# Mutating a nanobody against a Kingella DUF695 protein

The target is a DUF695 domain-containing protein from Kingella.

Target sequence: MRQKYPFFYLSTQTRDIRISVEPDRSPLDYFALEDIVARLYENGEDFVVLGYIPSAKYAQNHHYIQTTLEDDGNPQSRYLLETRIWEQNGDFKHYRTFAEFRPLMAEFKRFAELKTPTDLTQWEDVTAEFAD

Starting nanobody, numbered sequentially along the chain: QVQLVESGGGLVQAGGTLKLSCAASGSIFRFDRMAWYRQAPGKQRELVASITSRGSTNYADSVKGRFTISKDNAENTLYLRMNSLKPEDTAVYYCKARERRPGYYYNYWGQGTQVTVSS

A model of the two together, with the target as the first chain:
Amino acid sequence: MRQKYPFFYLSTQTRDIRISVEPDRSPLDYFALEDIVARLYENGEDFVVLGYIPSAKYAQNHHYIQTTLEDDGNPQSRYLLETRIWEQNGDFKHYRTFAEFRPLMAEFKRFAELKTPTDLTQWEDVTAEFAD
Amino acid sequence: QVQLVESGGGLVQAGGTLKLSCAASGSIFRFDRMAWYRQAPGKQRELVASITSRGSTNYADSVKGRFTISKDNAENTLYLRMNSLKPEDTAVYYCKARERRPGYYYNYWGQGTQVTVSS
């Protein structure tokens, strides 16, 4: 089957789903996404990744936003939130922050709208952690 | 390719103690989380304990106060000390390591070690 670009993917421990961005009905369901994130470690899921692949050329070097609990299995834990920002010269920078649930979901929505994270200057640059 | 090998399982009487080890074939600094799971016959695999790269730990309610997860970065080894063992703890115990990668996470699993607790 021929792959259509661009697309989003949703990846969790148990799921790996492509999400079309064509004009027909969008498969991205924010209520379903919120439920998965709100119940991390309750349903056997320990992370959520939402990625955007604009073309075959960028399939390995694409934008994403991802989250897990800072303190896994603790229902009062903050979320660890990470994203990769594409620079025009072909380089990526990686950023990390900690967030409560509602600000976290707002950042996932911004990513799905292809917007930069809110106030990225407050995020930690963790690019060096991915150099290897 | 990372390999995880568990050891330290065996037969023990109720109230006894075992220490499980999980040796990794490479540096465990690459993992953002490591964990022990267990699976009893006819049951689903369940989380027993986890430890983050920052050292934060979490335990299933059924083992809190009895089990302790730890790791040794220099020896690339994950541990589970199990005290006050009960017959209900009988299961195959699996080591899991999660690697954070750009745009995905990857879970490595060991082959498991049998723990049998007799009454």

All structures and binding effects here are computed, and experiments would be needed to confirm them.

## CDR3 against the target's strands and D46 loop

The binder's CDR3 mutations R98→I + G103→L are computed to be strongly unfavorable relative to the starting design. R98 originally forms a salt bridge with target D46 and hydrogen bonds to its backbone and to target T68, while the G103 backbone bonds to target Y9. The mutant has no reliable bound model. Lost polar bonds or crowding at the glycine could each be responsible.

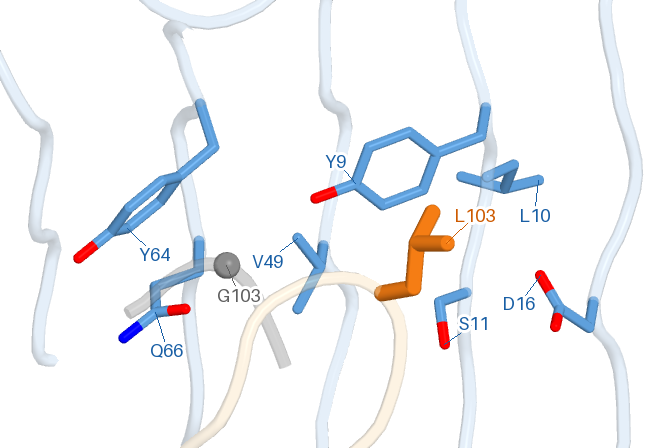
G103→L laid onto the earlier pose, with the old residue gray, the new one orange and target residues, including Y9, Y64 and Q66, blue. Here and below, any dashes link polar atoms that lie close in one sampled model; the text follows the consensus of the predictions, so the two can differ.

With G103→N + Y105→R in CDR3, predicted affinity falls sharply. The starting Y105 rests against target F47, V49 and Q66, a partly hydrophobic patch that probably suits a ring better than a charge. The new contacts are uncertain, and replacing the glycine may also contribute.

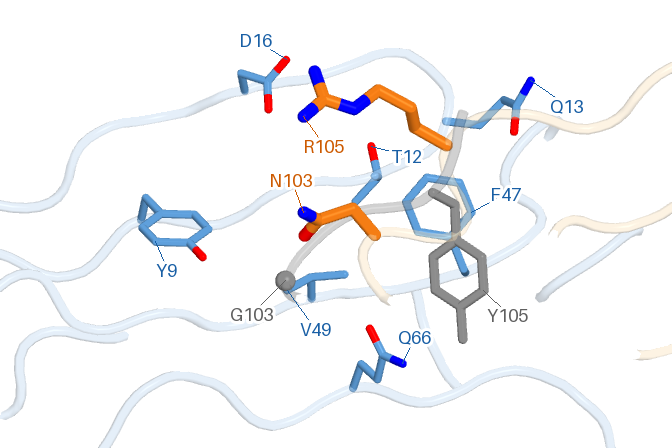
G103→N + Y105→R near target Y9, F47, V49 and Q66.

R98→K alone is predicted to destabilize the complex. Lysine keeps the positive charge but lacks arginine's flat, branched tip, which can donate hydrogen bonds in several directions. No dependable placement emerges, suggesting that charge alone is insufficient beside target D46 and T68.

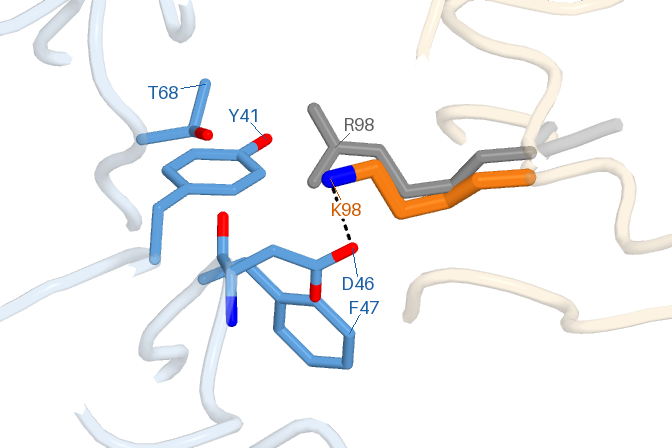
R98→K beside target Y41, D46, F47 and T68.

Predicted affinity falls steeply with Y105→V. Valine is hydrophobic but short, and probably cannot cover target F47, V49 and Q66 as the ring does. This is an inference from the starting structure, since the mutant's position is unresolved.

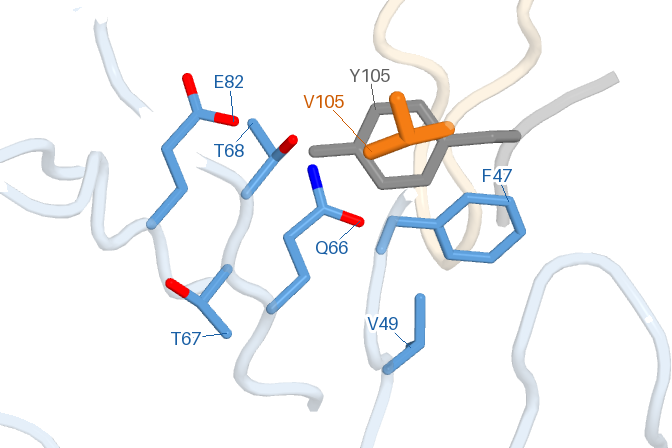
Y105→V with target F47, V49, Q66 and E82.

R98→P is computed to be highly unfavorable. Proline cannot reproduce the side-chain bonds to target D46 and T68, and its ring restricts the backbone near the base of CDR3. Either could explain why this design finds no convincing fit.

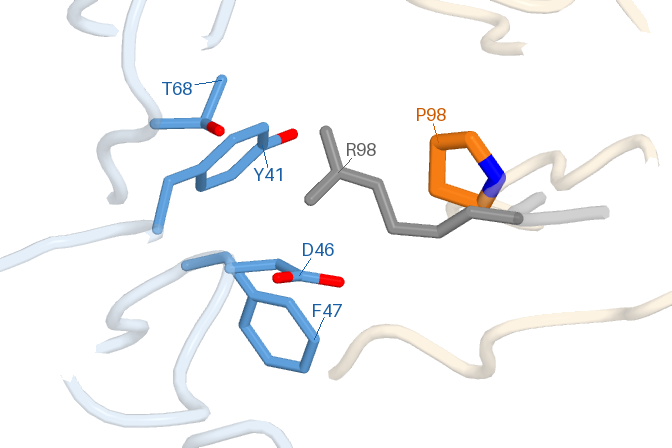
R98→P and target Y41, D46, F47 and T68.

Pairing a CDR2 mutation with one in CDR3, T52→K + Y105→L, is predicted to destabilize the complex. Binder T52 has no consistent target partner, so the clearer loss is the ring against target F47, V49 and Q66. Neither new side chain can be placed reliably, and this design does not separate their effects.

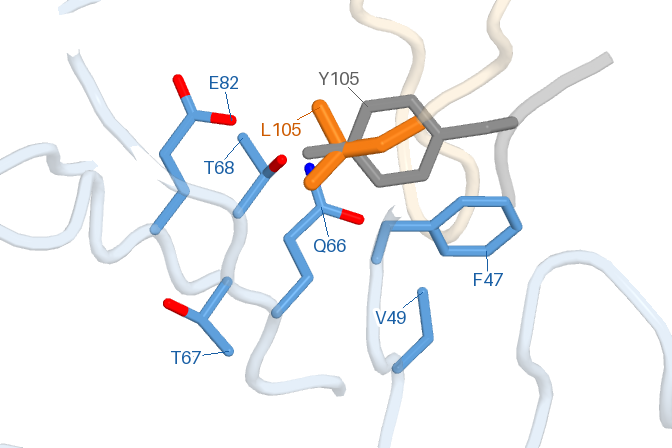
Y105→L near target F47, V49 and Q66.

G103→T makes predicted affinity fall a long way. Glycine permits backbone angles that are difficult for a branched residue such as threonine, so the mutation may distort the turn that bonds to target Y9. Although the new geometry is uncertain, this position is evidently sensitive on its own.

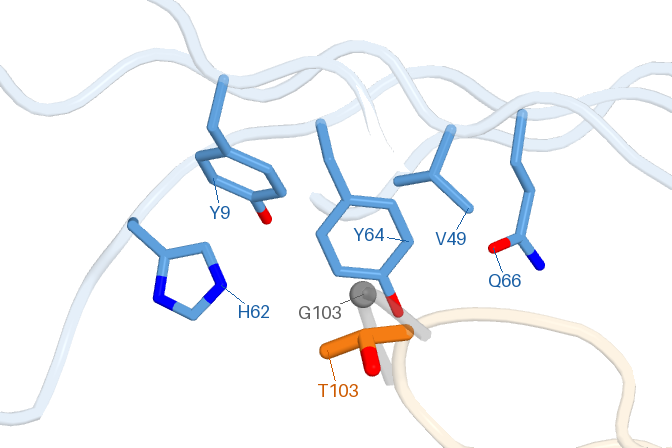
G103→T among target Y9, V49, H62, Y64 and Q66.

Y105→L by itself is computed to be strongly unfavorable. The bound arrangement is again unclear, but leucine appears to be a poor substitute for a flat ring against target F47. The loss is milder when T52→K accompanies it, hinting at some compensation that the contacts do not explain.

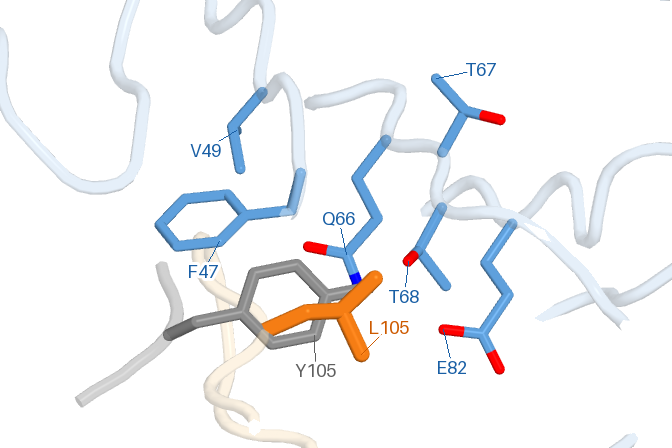
Y105→L beside target F47, V49, Q66, T67, T68 and E82.

Predicted affinity falls with R98→Y + Y105→F. Tyrosine at 98 cannot form the salt bridge to target D46, while phenylalanine at 105 keeps the ring and drops the hydroxyl. With both mutations present and no trustworthy model of the complex, the value of that hydroxyl stays open.

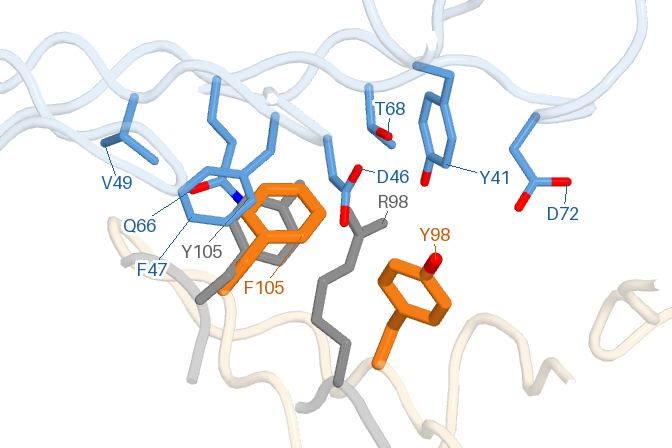
R98→Y + Y105→F near target D46, F47, Q66 and T68.

The CDR3 pair R101→V + Y105→T is predicted to destabilize the complex severely. Binder R101 only grazes target Y64, Q66 and F130, whereas Y105 has established packing. The new contacts cannot be assigned, though the earlier single mutations make loss of the ring a plausible cause. The starting sequence remains the best design so far.

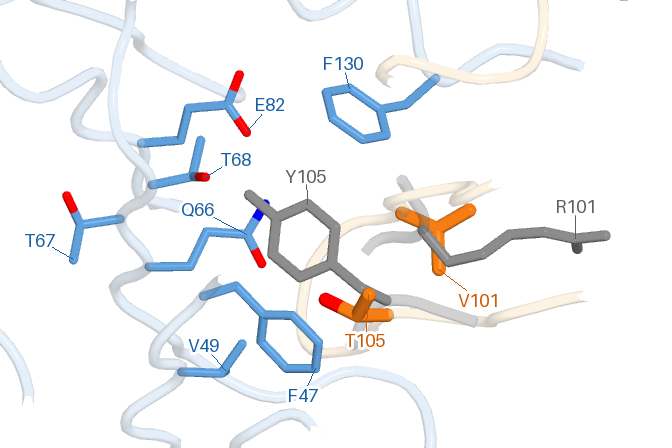
R101→V + Y105→T laid onto the earlier pose, with target F47, V49, Q66 and F130.

## CDR1, CDR2 and CDR3 around the target's acidic patches

R33→L + S56→D, in CDR1 and CDR2 respectively, is computed to be strongly favorable. R33 hydrogen bonds to the backbone of target L69 and lies against target D72; leucine keeps only the D72 contact. S56 has no regular partner, and the new aspartate sits near target E70, a like charge. These local changes do not readily explain the gain.

Elsewhere, binder S50 gains a hydrogen bond to target D71, and binder R98 gains one to target Y41. Binder P102 leaves target Y64 and H94, and binder R54 approaches the like-charged target R78. The interface may be settling into a better overall fit, though neither mutation can take the credit alone. Both are carried forward in the best design so far.

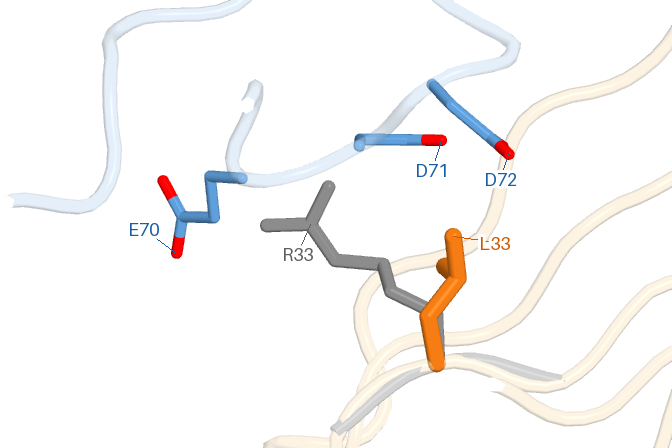
R33→L beside target E70, D71 and D72, with the old binder laid onto the new pose.

Against this new background, predicted affinity falls sharply with S50→D + Y105→D, in CDR2 and CDR3. In the best design so far, Y105 nestles against target F47, Q66, T67, T68 and L80 and hydrogen bonds to target Q66 and E82. The mutant's placement is uncertain, but it would give up that ring and could bring negative charges toward both target E82 and D71, the partner of binder S50.

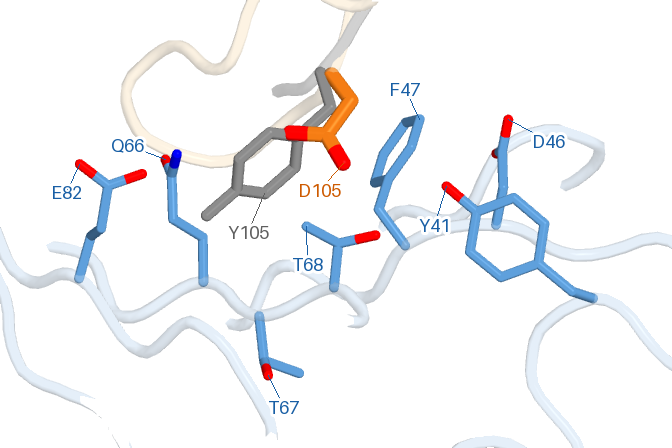
Y105→D laid onto the earlier pose, near target F47, Q66, T68 and E82.

R98→K + Y105→P is computed to be very unfavorable. Binder R98 now bonds to target Y41 and T68 and to the backbone of target L69 and E70, a network that lysine is unlikely to span. Proline removes the aromatic packing and constrains CDR3. No credible bound structure results, and both mutations may contribute.

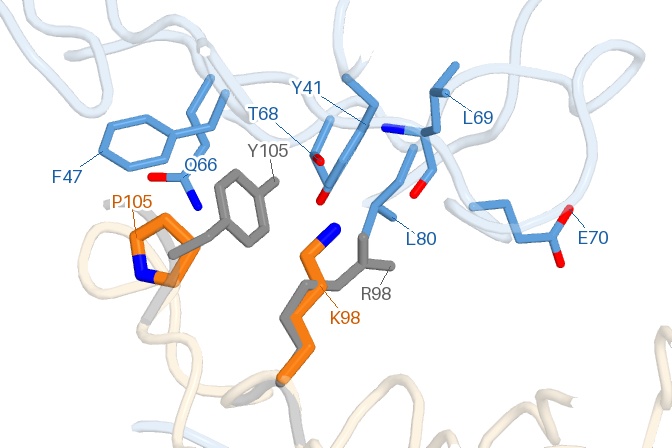
R98→K + Y105→P laid onto the earlier pose, with target Y41, F47, T68, L69 and E70.

L33→S + R100→Y, in CDR1 and CDR3, is predicted to destabilize the complex greatly. Binder R100 lies against target L80 and F130 and forms salt bridges with target E82 and E129, despite the nearby target R96. Tyrosine cannot supply that charge, and serine offers less surface than leucine to target D72. The mutant model is too uncertain to distinguish these costs.

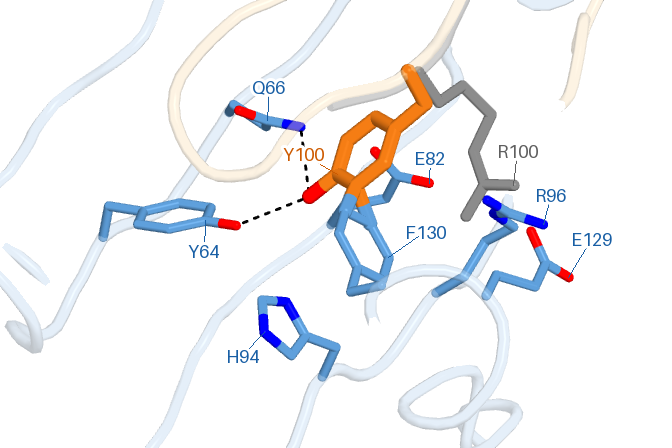
R100→Y among target E82, R96, E129 and F130.

A large fall in predicted affinity follows N58→L + R98→Y. Binder N58, in CDR2, only brushes target D71, G73 and N74, while replacing R98 puts its bonds to target Y41, T68, L69 and E70 at risk. The arginine is a natural suspect, but its effect is not isolated and the new contacts are unresolved.

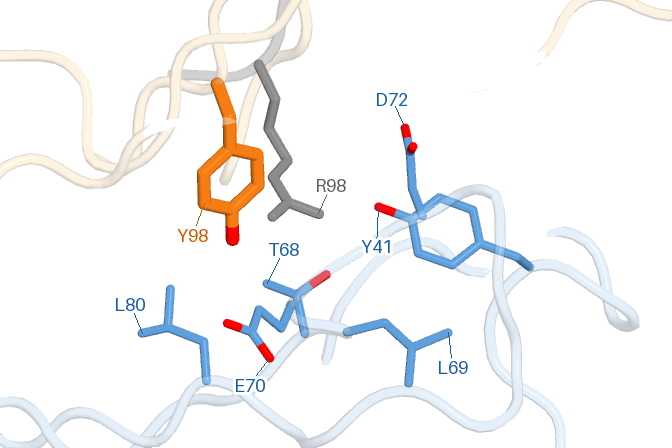
R98→Y beside target Y41, T68, L69, E70 and D72.

N58→D alone is computed to be strongly unfavorable. The side chain hardly changes size but acquires a negative charge beside the target's acidic E70–D72 stretch. Repulsion is a reasonable inference, although no reliable pose confirms it. Even a lightly contacting position can be sensitive to charge.

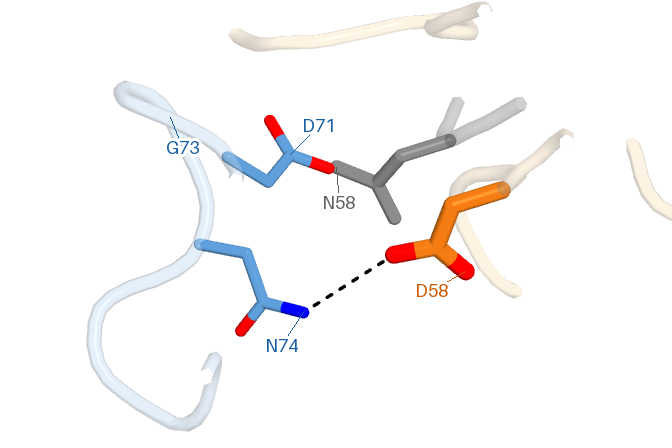
N58→D near target D71, G73 and N74.

With S50→R + R100→I, predicted affinity falls far below that of the best design so far. Isoleucine cannot keep the salt bridges to target E82 and E129. Arginine at 50 complements target D71 in charge but may be too large for the space serine occupies. Without a settled bound model, neither explanation can be singled out.

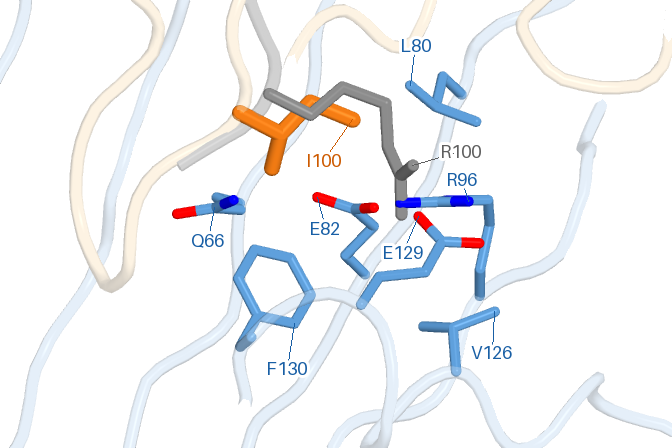
R100→I with target L80, E82, E129 and F130.

## The CDR3 turn near target Q66

R101→G is predicted to stabilize the complex and is carried forward. Binder residue 101 hydrogen bonds to target Q66 through its backbone, and glycine preserves that bond. Elsewhere, binder R54 gains a salt bridge with target E124 and leaves target R78, and binder R98 gains a salt bridge with target D72. Binder R100 shifts its packing from target L80 to E82, while binder L33 loses its packing against target D72. Removing a bulky side chain and loosening the turn may let the other arginines reach better partners.

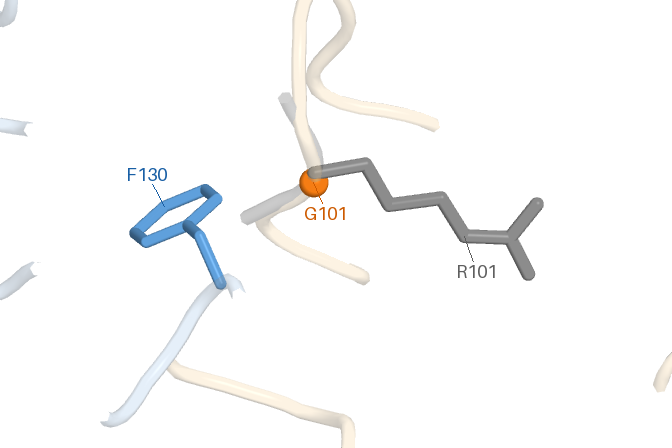
R101→G near target F130.

## The whole interface

The best design overall carries R33→L + S56→D + R101→G, and its predicted affinity is far above that of the start.

Final sequence: QVQLVESGGGLVQAGGTLKLSCAASGSIFRFDLMAWYRQAPGKQRELVASITSRGDTNYADSVKGRFTISKDNAENTLYLRMNSLKPEDTAVYYCKARERGPGYYYNYWGQGTQVTVSS

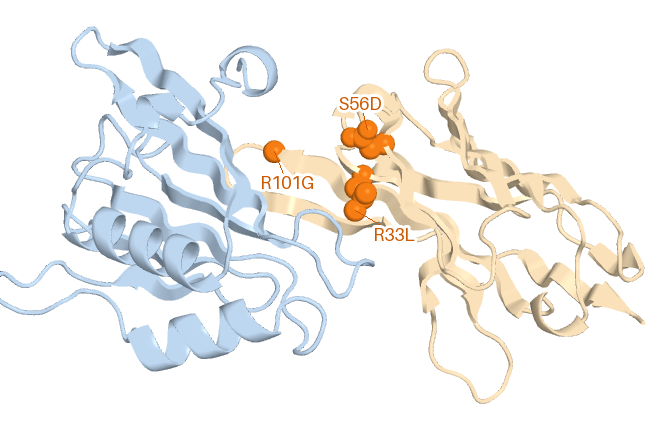
The final complex, with the target pale blue, the binder pale orange and side chains that differ from the start as orange spheres.

The predictions favor a binder whose CDR3 carries the interface. In the confidently modelled final complex, binder R98 bonds to target Y41, D72 and the L69–E70 backbone. Binder Y105 covers target F47 and the neighboring strands while bonding to target Q66 and E82. Binder R100 bridges target E82 and E129, although it is only ever replaced alongside another mutation. Glycine is favored at binder positions 101 and 103, where the backbone does the bonding.

Near the target's acidic loop, the predictions favor binder L33 and D56 as a pair, with a small hydrogen-bonding serine retained at 50 and a neutral asparagine at 58. They argue against lysine or proline at 98, aliphatic replacements for the ring at 105, a branched side chain at 103 and a negative charge at 58.